Client: Which surface of the target does this nanobody cover?

Consultant: The target is a TusA family sulfurtransferase. The nanobody covers an acidic helical stretch, a neighbouring strand with small hydrophobic side chains, and parts of another helix and a loop. All structures and binding effects here are predicted by computation, not measured in a laboratory.

Client: Here are the sequences, each numbered sequentially, without an antibody numbering scheme.

Target: MSHADWEDVVDSPEELDDETAESLLEGAAAVQDMTGEVCPYPQIEAKKAIQRLESGDLLVQETDHVPSTENVPKSVEGEAEAQVWRSGDGLYRIFLRKA

Starting nanobody: QVQLVETGGGLVQPGGSLRLSCTASGFTFNILYERWVRQAPGKGLEWLSGINVKNGYKTYADSVKGRFTISRDNAKNTLYLQMNSLQPDDTAVYFCAAMVILGEDPKGLSLVRNYWGQGTQVTVSS

Structure prediction before any mutation:
């Protein structure tokens, strides 16, 4: 057991394939359009949205800002679990399931 | 309420083609995303293809890529699936599904719900 476990280790969000991502969309409770936005707004709005949802709800944030795919999950760590879908249309979809 | 109605299913020989249609009705809803899903006998649901209604971007499952084509007539609120080179293992009930905006929050958060059609049977048999 190494002391690396005591450092600020952040798991990278799981990257989804198309079939899994499309299946998850079936259960989405909310969508948040952050296209054209850059930090810190996607992080702020994701955190606000998650706090307004119920446990188990799935929020899908849409972004064309690549850093958001890492920074948004970090901003809600402990409040939601994140999975990321690169959908190929120049957009990323960040799936946030509220704990 | 949004209603989705699929048509165009039927019996076709292997190698044949069919075109499925899905017409959405409900004048107060905005559709964000539509897709086709099928369920073969004794199997779970299999996502086939989707379209982002806003930007027209299309996605396909590997199992149908090159054989199936999704398209949409936005004026008619009608989604299509052109199915070519059909094989017996394409036999299934085919459903369309739509993600619809129910309401918007002032902060750009859209509450959504997914609606499903009743399904249409496609049978590929010699």
């Amino acid at each position: 057991m190494s002391h690396a476990d005591w450092e600020d280790v952040v798991d990278s969000p799981e990257e989804l394939d198309d079939e899994t991502a499309e299946s998850l969309l079936e259960g989405a409770a909310a969508v948040q359009d952050m296209t054209g936005e850059v930090c810190p707004y996607p992080q702020i709005e994701a955190k606000k949205a998650i706090q307004r949802l119920e446990s188990g709800d799935l929020l899908v944030q849409e972004t064309d800002h690549v850093p958001s795919t890492e920074n948004v999950p970090k901003s809600v760590e402990g409040e939601a679990e994140a999975q990321v879908w690169r959908s190929g249309d120049g957009l990323y979809r960040i799936f946030l399931r509220k704990a | 309420q949004v209603q989705l109605v699929e048509t165009g299913g039927g019996l076709v020989q292997p190698g044949g083609s069919l075109r499925l249609s899905c017409t959405a009705s409900g004048f107060t809803f905005n559709i964000l995303y539509e897709r086709w899903v099928r369920q073969a006998p004794g199997k779970g649901l299999e996502w086939l293809s989707g379209i982002n209604v806003k930007n027209g971007y299309k996605t396909y499952a590997d199992s149908v890529k090159g054989r199936f084509t999704i398209s949409r007539d936005n004026a008619k609120n009608t989604l299509y699936l052109q199915m070519n080179s059909l094989q017996p293992d394409d036999t299934a009930v085919y459903f369309c599904a739509a993600m619809v905006i129910l309401g918007e929050d002032p902060k750009g958060l859209s509450l959504v719900r997914n609606y499903w059609g009743q399904g249409t049977q496609v049978t590929v048999s010699s």

In CDR3, binder N114 touches target E26 and hydrogen-bonds to the backbone of L25 and E26. What does N114D do?

Consultant: It scores about level with the start, which remains the running best. Aspartate still touches E26, but loses the hydrogen bonds and brings like charges together, apparently at little cost.

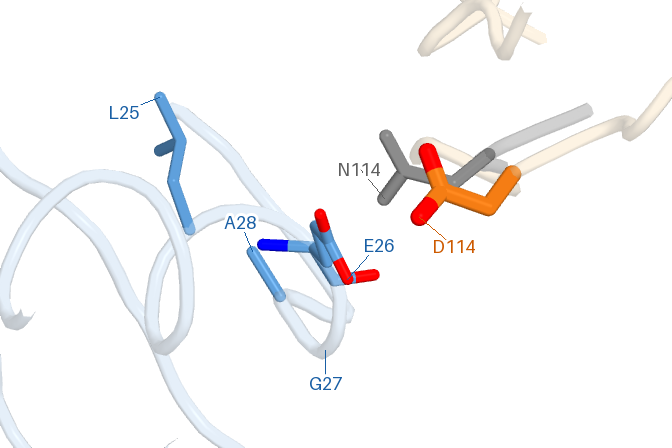
N114D near target L25 and E26, with the old side chain gray, the new one orange and target residues blue. Only one of the repeated predictions is pictured each time, with dashes for its possible hydrogen bonds; only those that persist from model to model count as bonds in the text.

Client: In CDR2, binder N52 grazes target D89 and R93, while Y57 rests against target G88 and D89. What about N52E/Y57L?

Consultant: That design scores below the start. E52 forms a salt bridge with target R93 but sits near acidic E62, and L57 meets target L91 instead. Hydrogen bonds from binder N55 to target D89 and binder T59 to target E22 disappear. Either substitution could contribute.

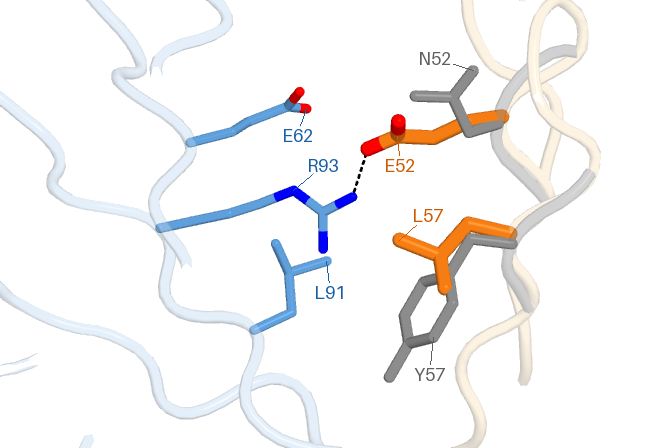
N52E/Y57L near target E62, L91 and R93, with the old binder laid onto the new pose.

Client: And Y57R alone, replacing the ring against target G88 and D89?

Consultant: It is predicted to impair binding. Arginine also moves to target L91, and the same hydrogen bonds go, although binder R35 gains a salt bridge with target E22. A flexible positive side chain seems a poor substitute for the ring, even beside an acid.

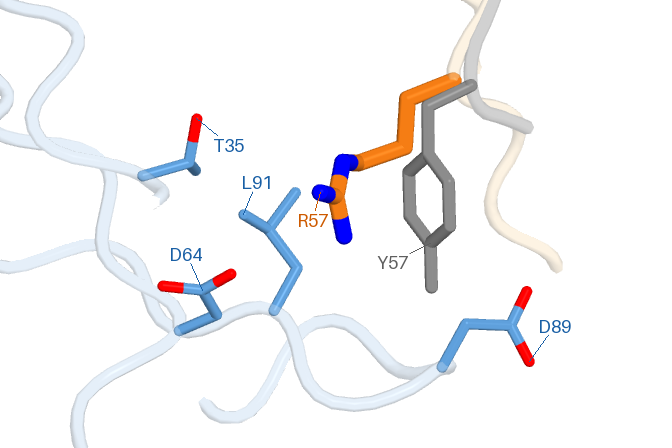
Y57R near target D89 and L91, with the old binder laid onto the new pose.

Client: Y57N/L111E changes that tyrosine along with a CDR3 leucine that brushes target A29 and A30. How does it fare?

Consultant: It scores far below the start, and no reliable binding arrangement emerges. There are therefore no new contacts to interpret, and the substitutions' effects cannot be separated.

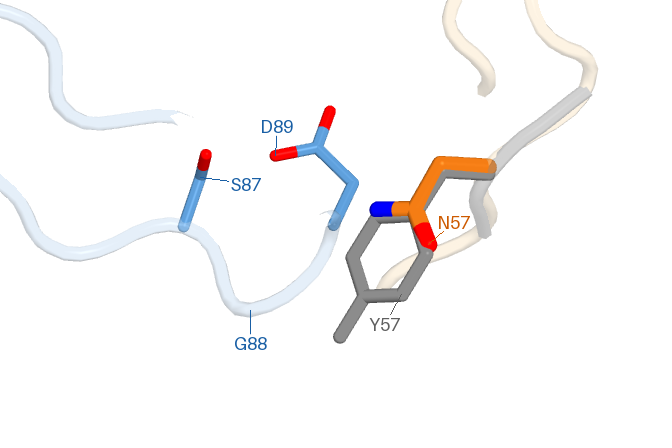
Y57N near target S87, G88 and D89, with the variant laid onto the earlier design's pose.

Client: What if Y57D replaces the ring beside target G88 and D89?

Consultant: This is predicted to impair binding greatly. Aspartate only skims target L91, and binder N55 loses its hydrogen bond to D89. Charge repulsion may add to the loss of the flat ring, which every replacement here lacks.

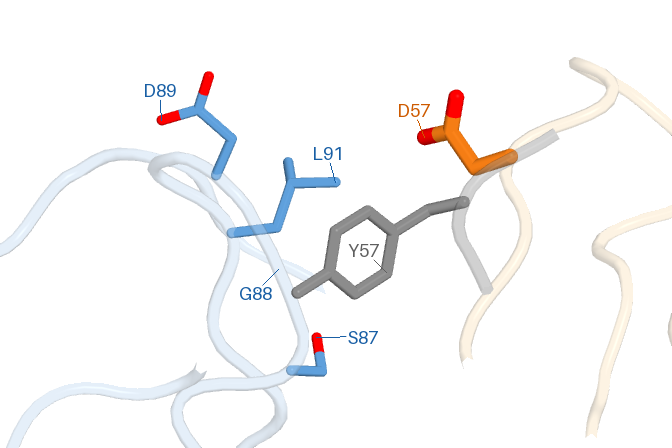
Y57D near target G88, D89 and L91.

Client: Binder L109, in CDR3, nestles against target A30, Q32 and A49. How does L109V compare?

Consultant: It scores below the start. Valine keeps only Q32, probably because it is too short to reach the alanines.

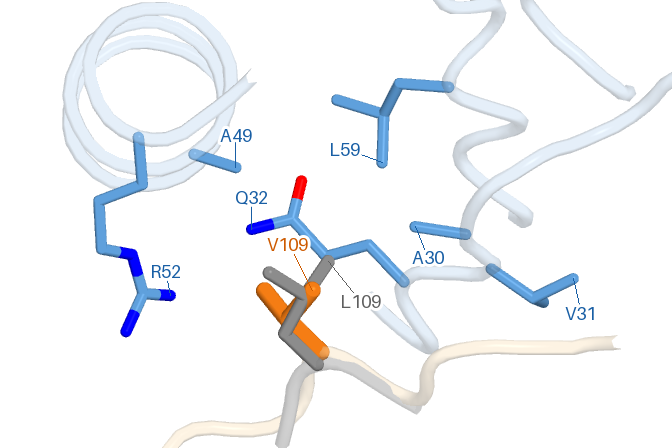
L109V near target A30, Q32 and A49.

Client: What about N52E by itself, where the asparagine lightly touches target D89 and R93?

Consultant: The design scores far below the start, with no dependable placement on the target. Nearby target acids may disfavor another negative charge. The drop is milder alongside Y57L, so context appears to matter.

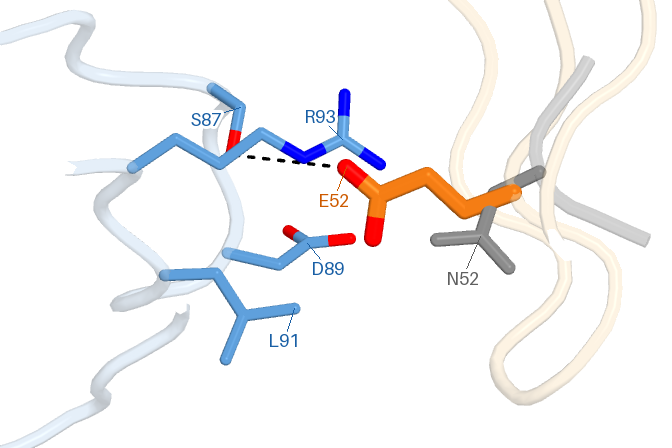
N52E near target D89, L91 and R93.

Client: Back at the leucine against target A30, Q32 and A49, what does L109T do?

Consultant: It is predicted to impair binding. Threonine hydrogen-bonds to Q32 but misses both alanines, and binder N55 and Y57 lose their hold on target D89. As with valine, hydrophobic reach seems to be missing.

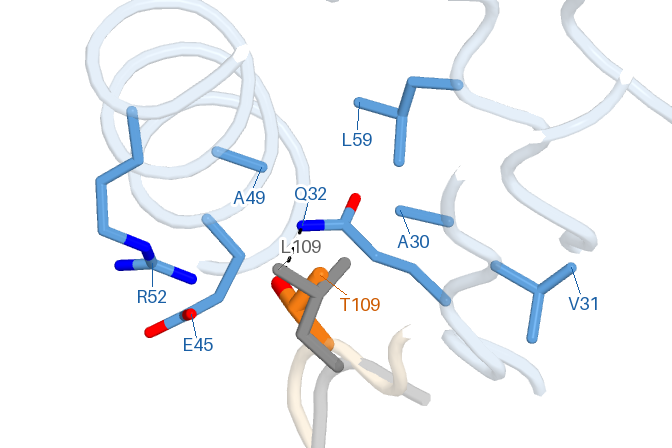
L109T near target A30, Q32 and A49.

Client: Binder R35, in CDR1, lies against target E26 and forms a salt bridge with it. And R35Y?

Consultant: That scores far below the start. Tyrosine still touches E26 but cannot pair with its charge, and binder framework residue W116 loses contact with E26 too. This acidic patch likely prefers a positive partner.

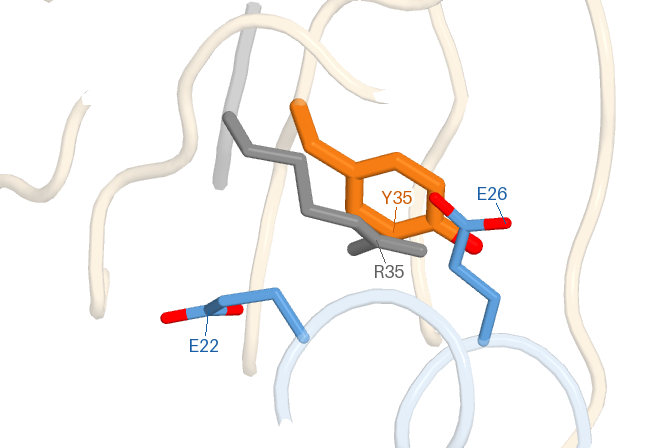
R35Y near target E22 and E26.

Client: Binder N55, in CDR2, hydrogen-bonds to target D89. What happens with N55A?

Consultant: The substitution is predicted to impair binding. Alanine makes no lasting target contact, so a polar group may be useful beside D89.

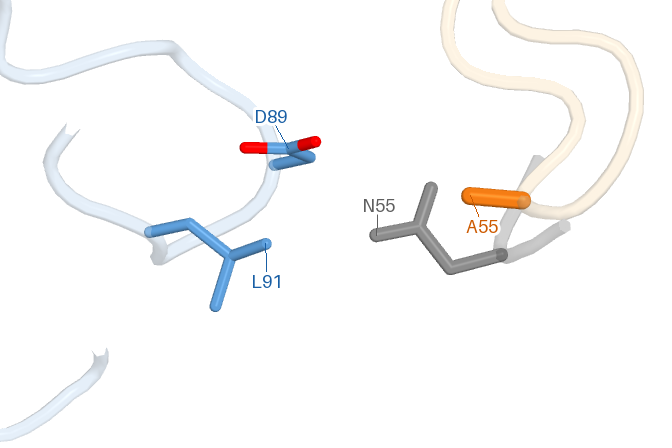
N55A near target D89 and L91.

Client: Binder V112, in CDR3, sits along target A28 through V31, with a backbone hydrogen bond to A29. How about V112F?

Consultant: It scores far below the start, and the complex cannot be modelled with confidence. Plausibly the ring is too bulky for a spot where the backbones lie so close.

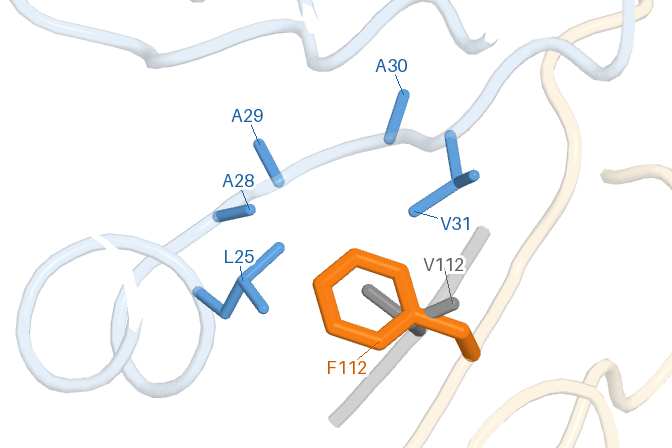
V112F near target L25 and A28 through V31.

Client: Binder Y33, in CDR1, has no consistent target contact in the start. Does Y33G matter?

Consultant: Yes, it scores below the start. Glycine makes no steady contact either, while binder N55 and Y57 lose contacts with target D89, and binder D105 loses its salt bridge to target R52. The tyrosine may help support the binding loops.

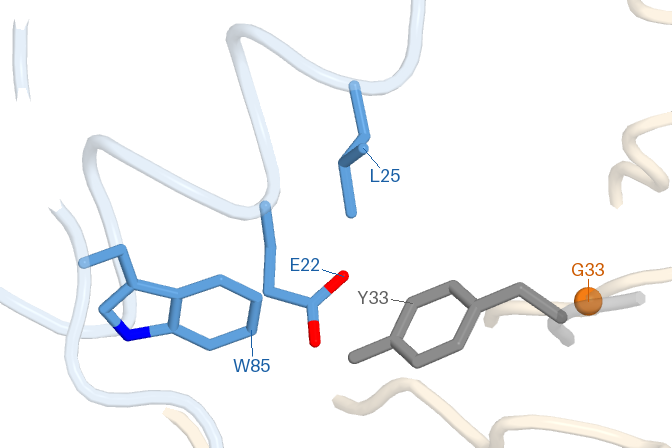
Y33G near target E22, L25 and W85.

Client: What about D105E, at the CDR3 residue that forms that bridge with target R52?

Consultant: It is predicted to improve binding and becomes the running best. Glutamate keeps the salt bridge and also lies against R52, probably thanks to its extra methylene.

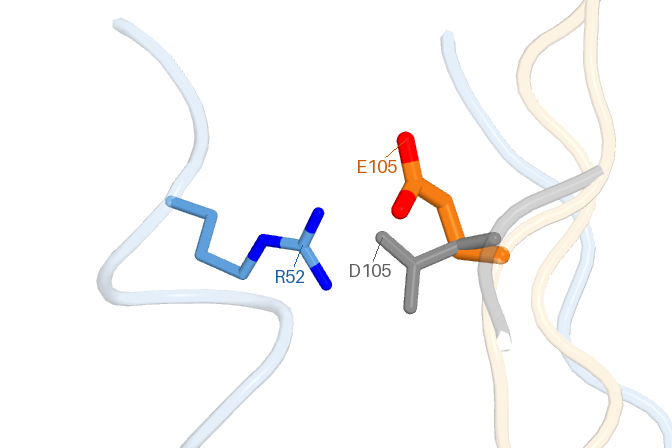
D105E beside target R52.

Client: With D105E carried forward, binder N55 touches and hydrogen-bonds to target D89, and M99 in CDR3 contacts target L25 and V31. What does N55S/M99L do?

Consultant: It scores above the running best, so both substitutions stay. S55 only grazes D89, L99 settles against target A28, and binder N114 loses its hydrogen bonds to the target backbone. Leucine may fit this hydrophobic patch better while serine keeps position 55 polar, but neither can be credited alone.

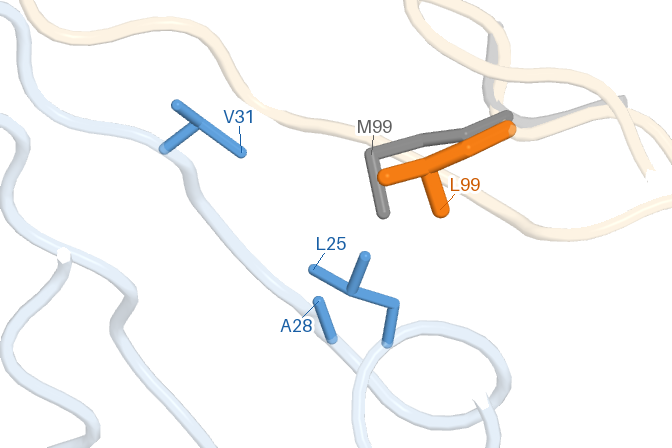
M99L near target L25, A28 and V31.

Client: Binder S110, in CDR3, shares a backbone hydrogen bond with target V31. What follows from S110G?

Consultant: The design scores far below the running best. The hydrogen bond survives, so the contacts do not explain the drop. Glycine might make the loop too flexible.

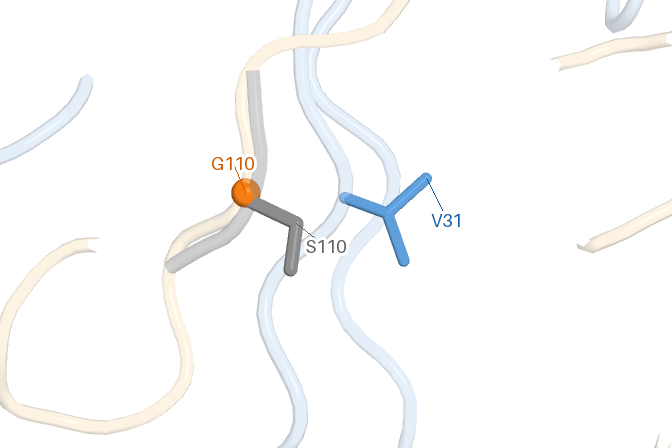
S110G beside target V31.

Client: Binder N30, in CDR1, makes no stable contact with the target. And N30D?

Consultant: It scores above the running best and is kept. D30 has no steady target contact either, so the reason is unclear.

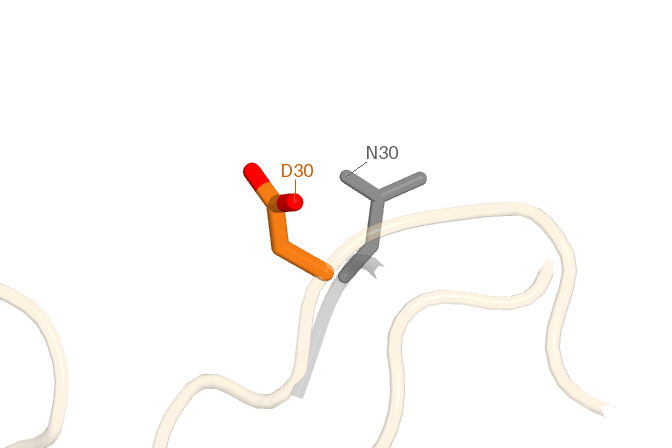
N30D, with no target residue close enough to be drawn.

Client: Which design is best overall?

Consultant: N30D/N55S/M99L/D105E, which scores far above the start and has a confidently predicted interface.

Its sequence: QVQLVETGGGLVQPGGSLRLSCTASGFTFDILYERWVRQAPGKGLEWLSGINVKSGYKTYADSVKGRFTISRDNAKNTLYLQMNSLQPDDTAVYFCAALVILGEEPKGLSLVRNYWGQGTQVTVSS

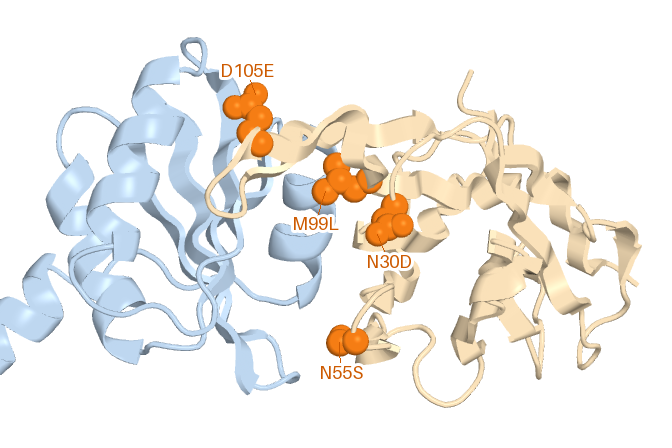
The whole final complex, with the target pale blue, the binder pale orange and side chains that differ from the start as orange spheres.

Client: So what does this target want from a binder?

Consultant: The predictions favor a CDR3 running along the target's strand, with binder G108, S110 and V112 bonded backbone to backbone with target D33, V31 and A29. Along it, they prefer leucine's reach at 109, serine over glycine at 110 and compact valine at 112. They also favor glutamate at 105 facing target R52, and arginine at 35 by target E26, although that pair touches without a salt bridge in the final model.

Tyrosine suits binder position 57, against target G88 and D89, and position 33, which in the final model touches target L25 and hydrogen-bonds to E62 and R93. Binder S55 and L99 are favored as a pair, and D30 without an evident contact. The predictions argue against acids at 52 or 57, shorter side chains at 109, a bulky ring at 112, tyrosine at 35, alanine at 55 and glycine at 33 or 110.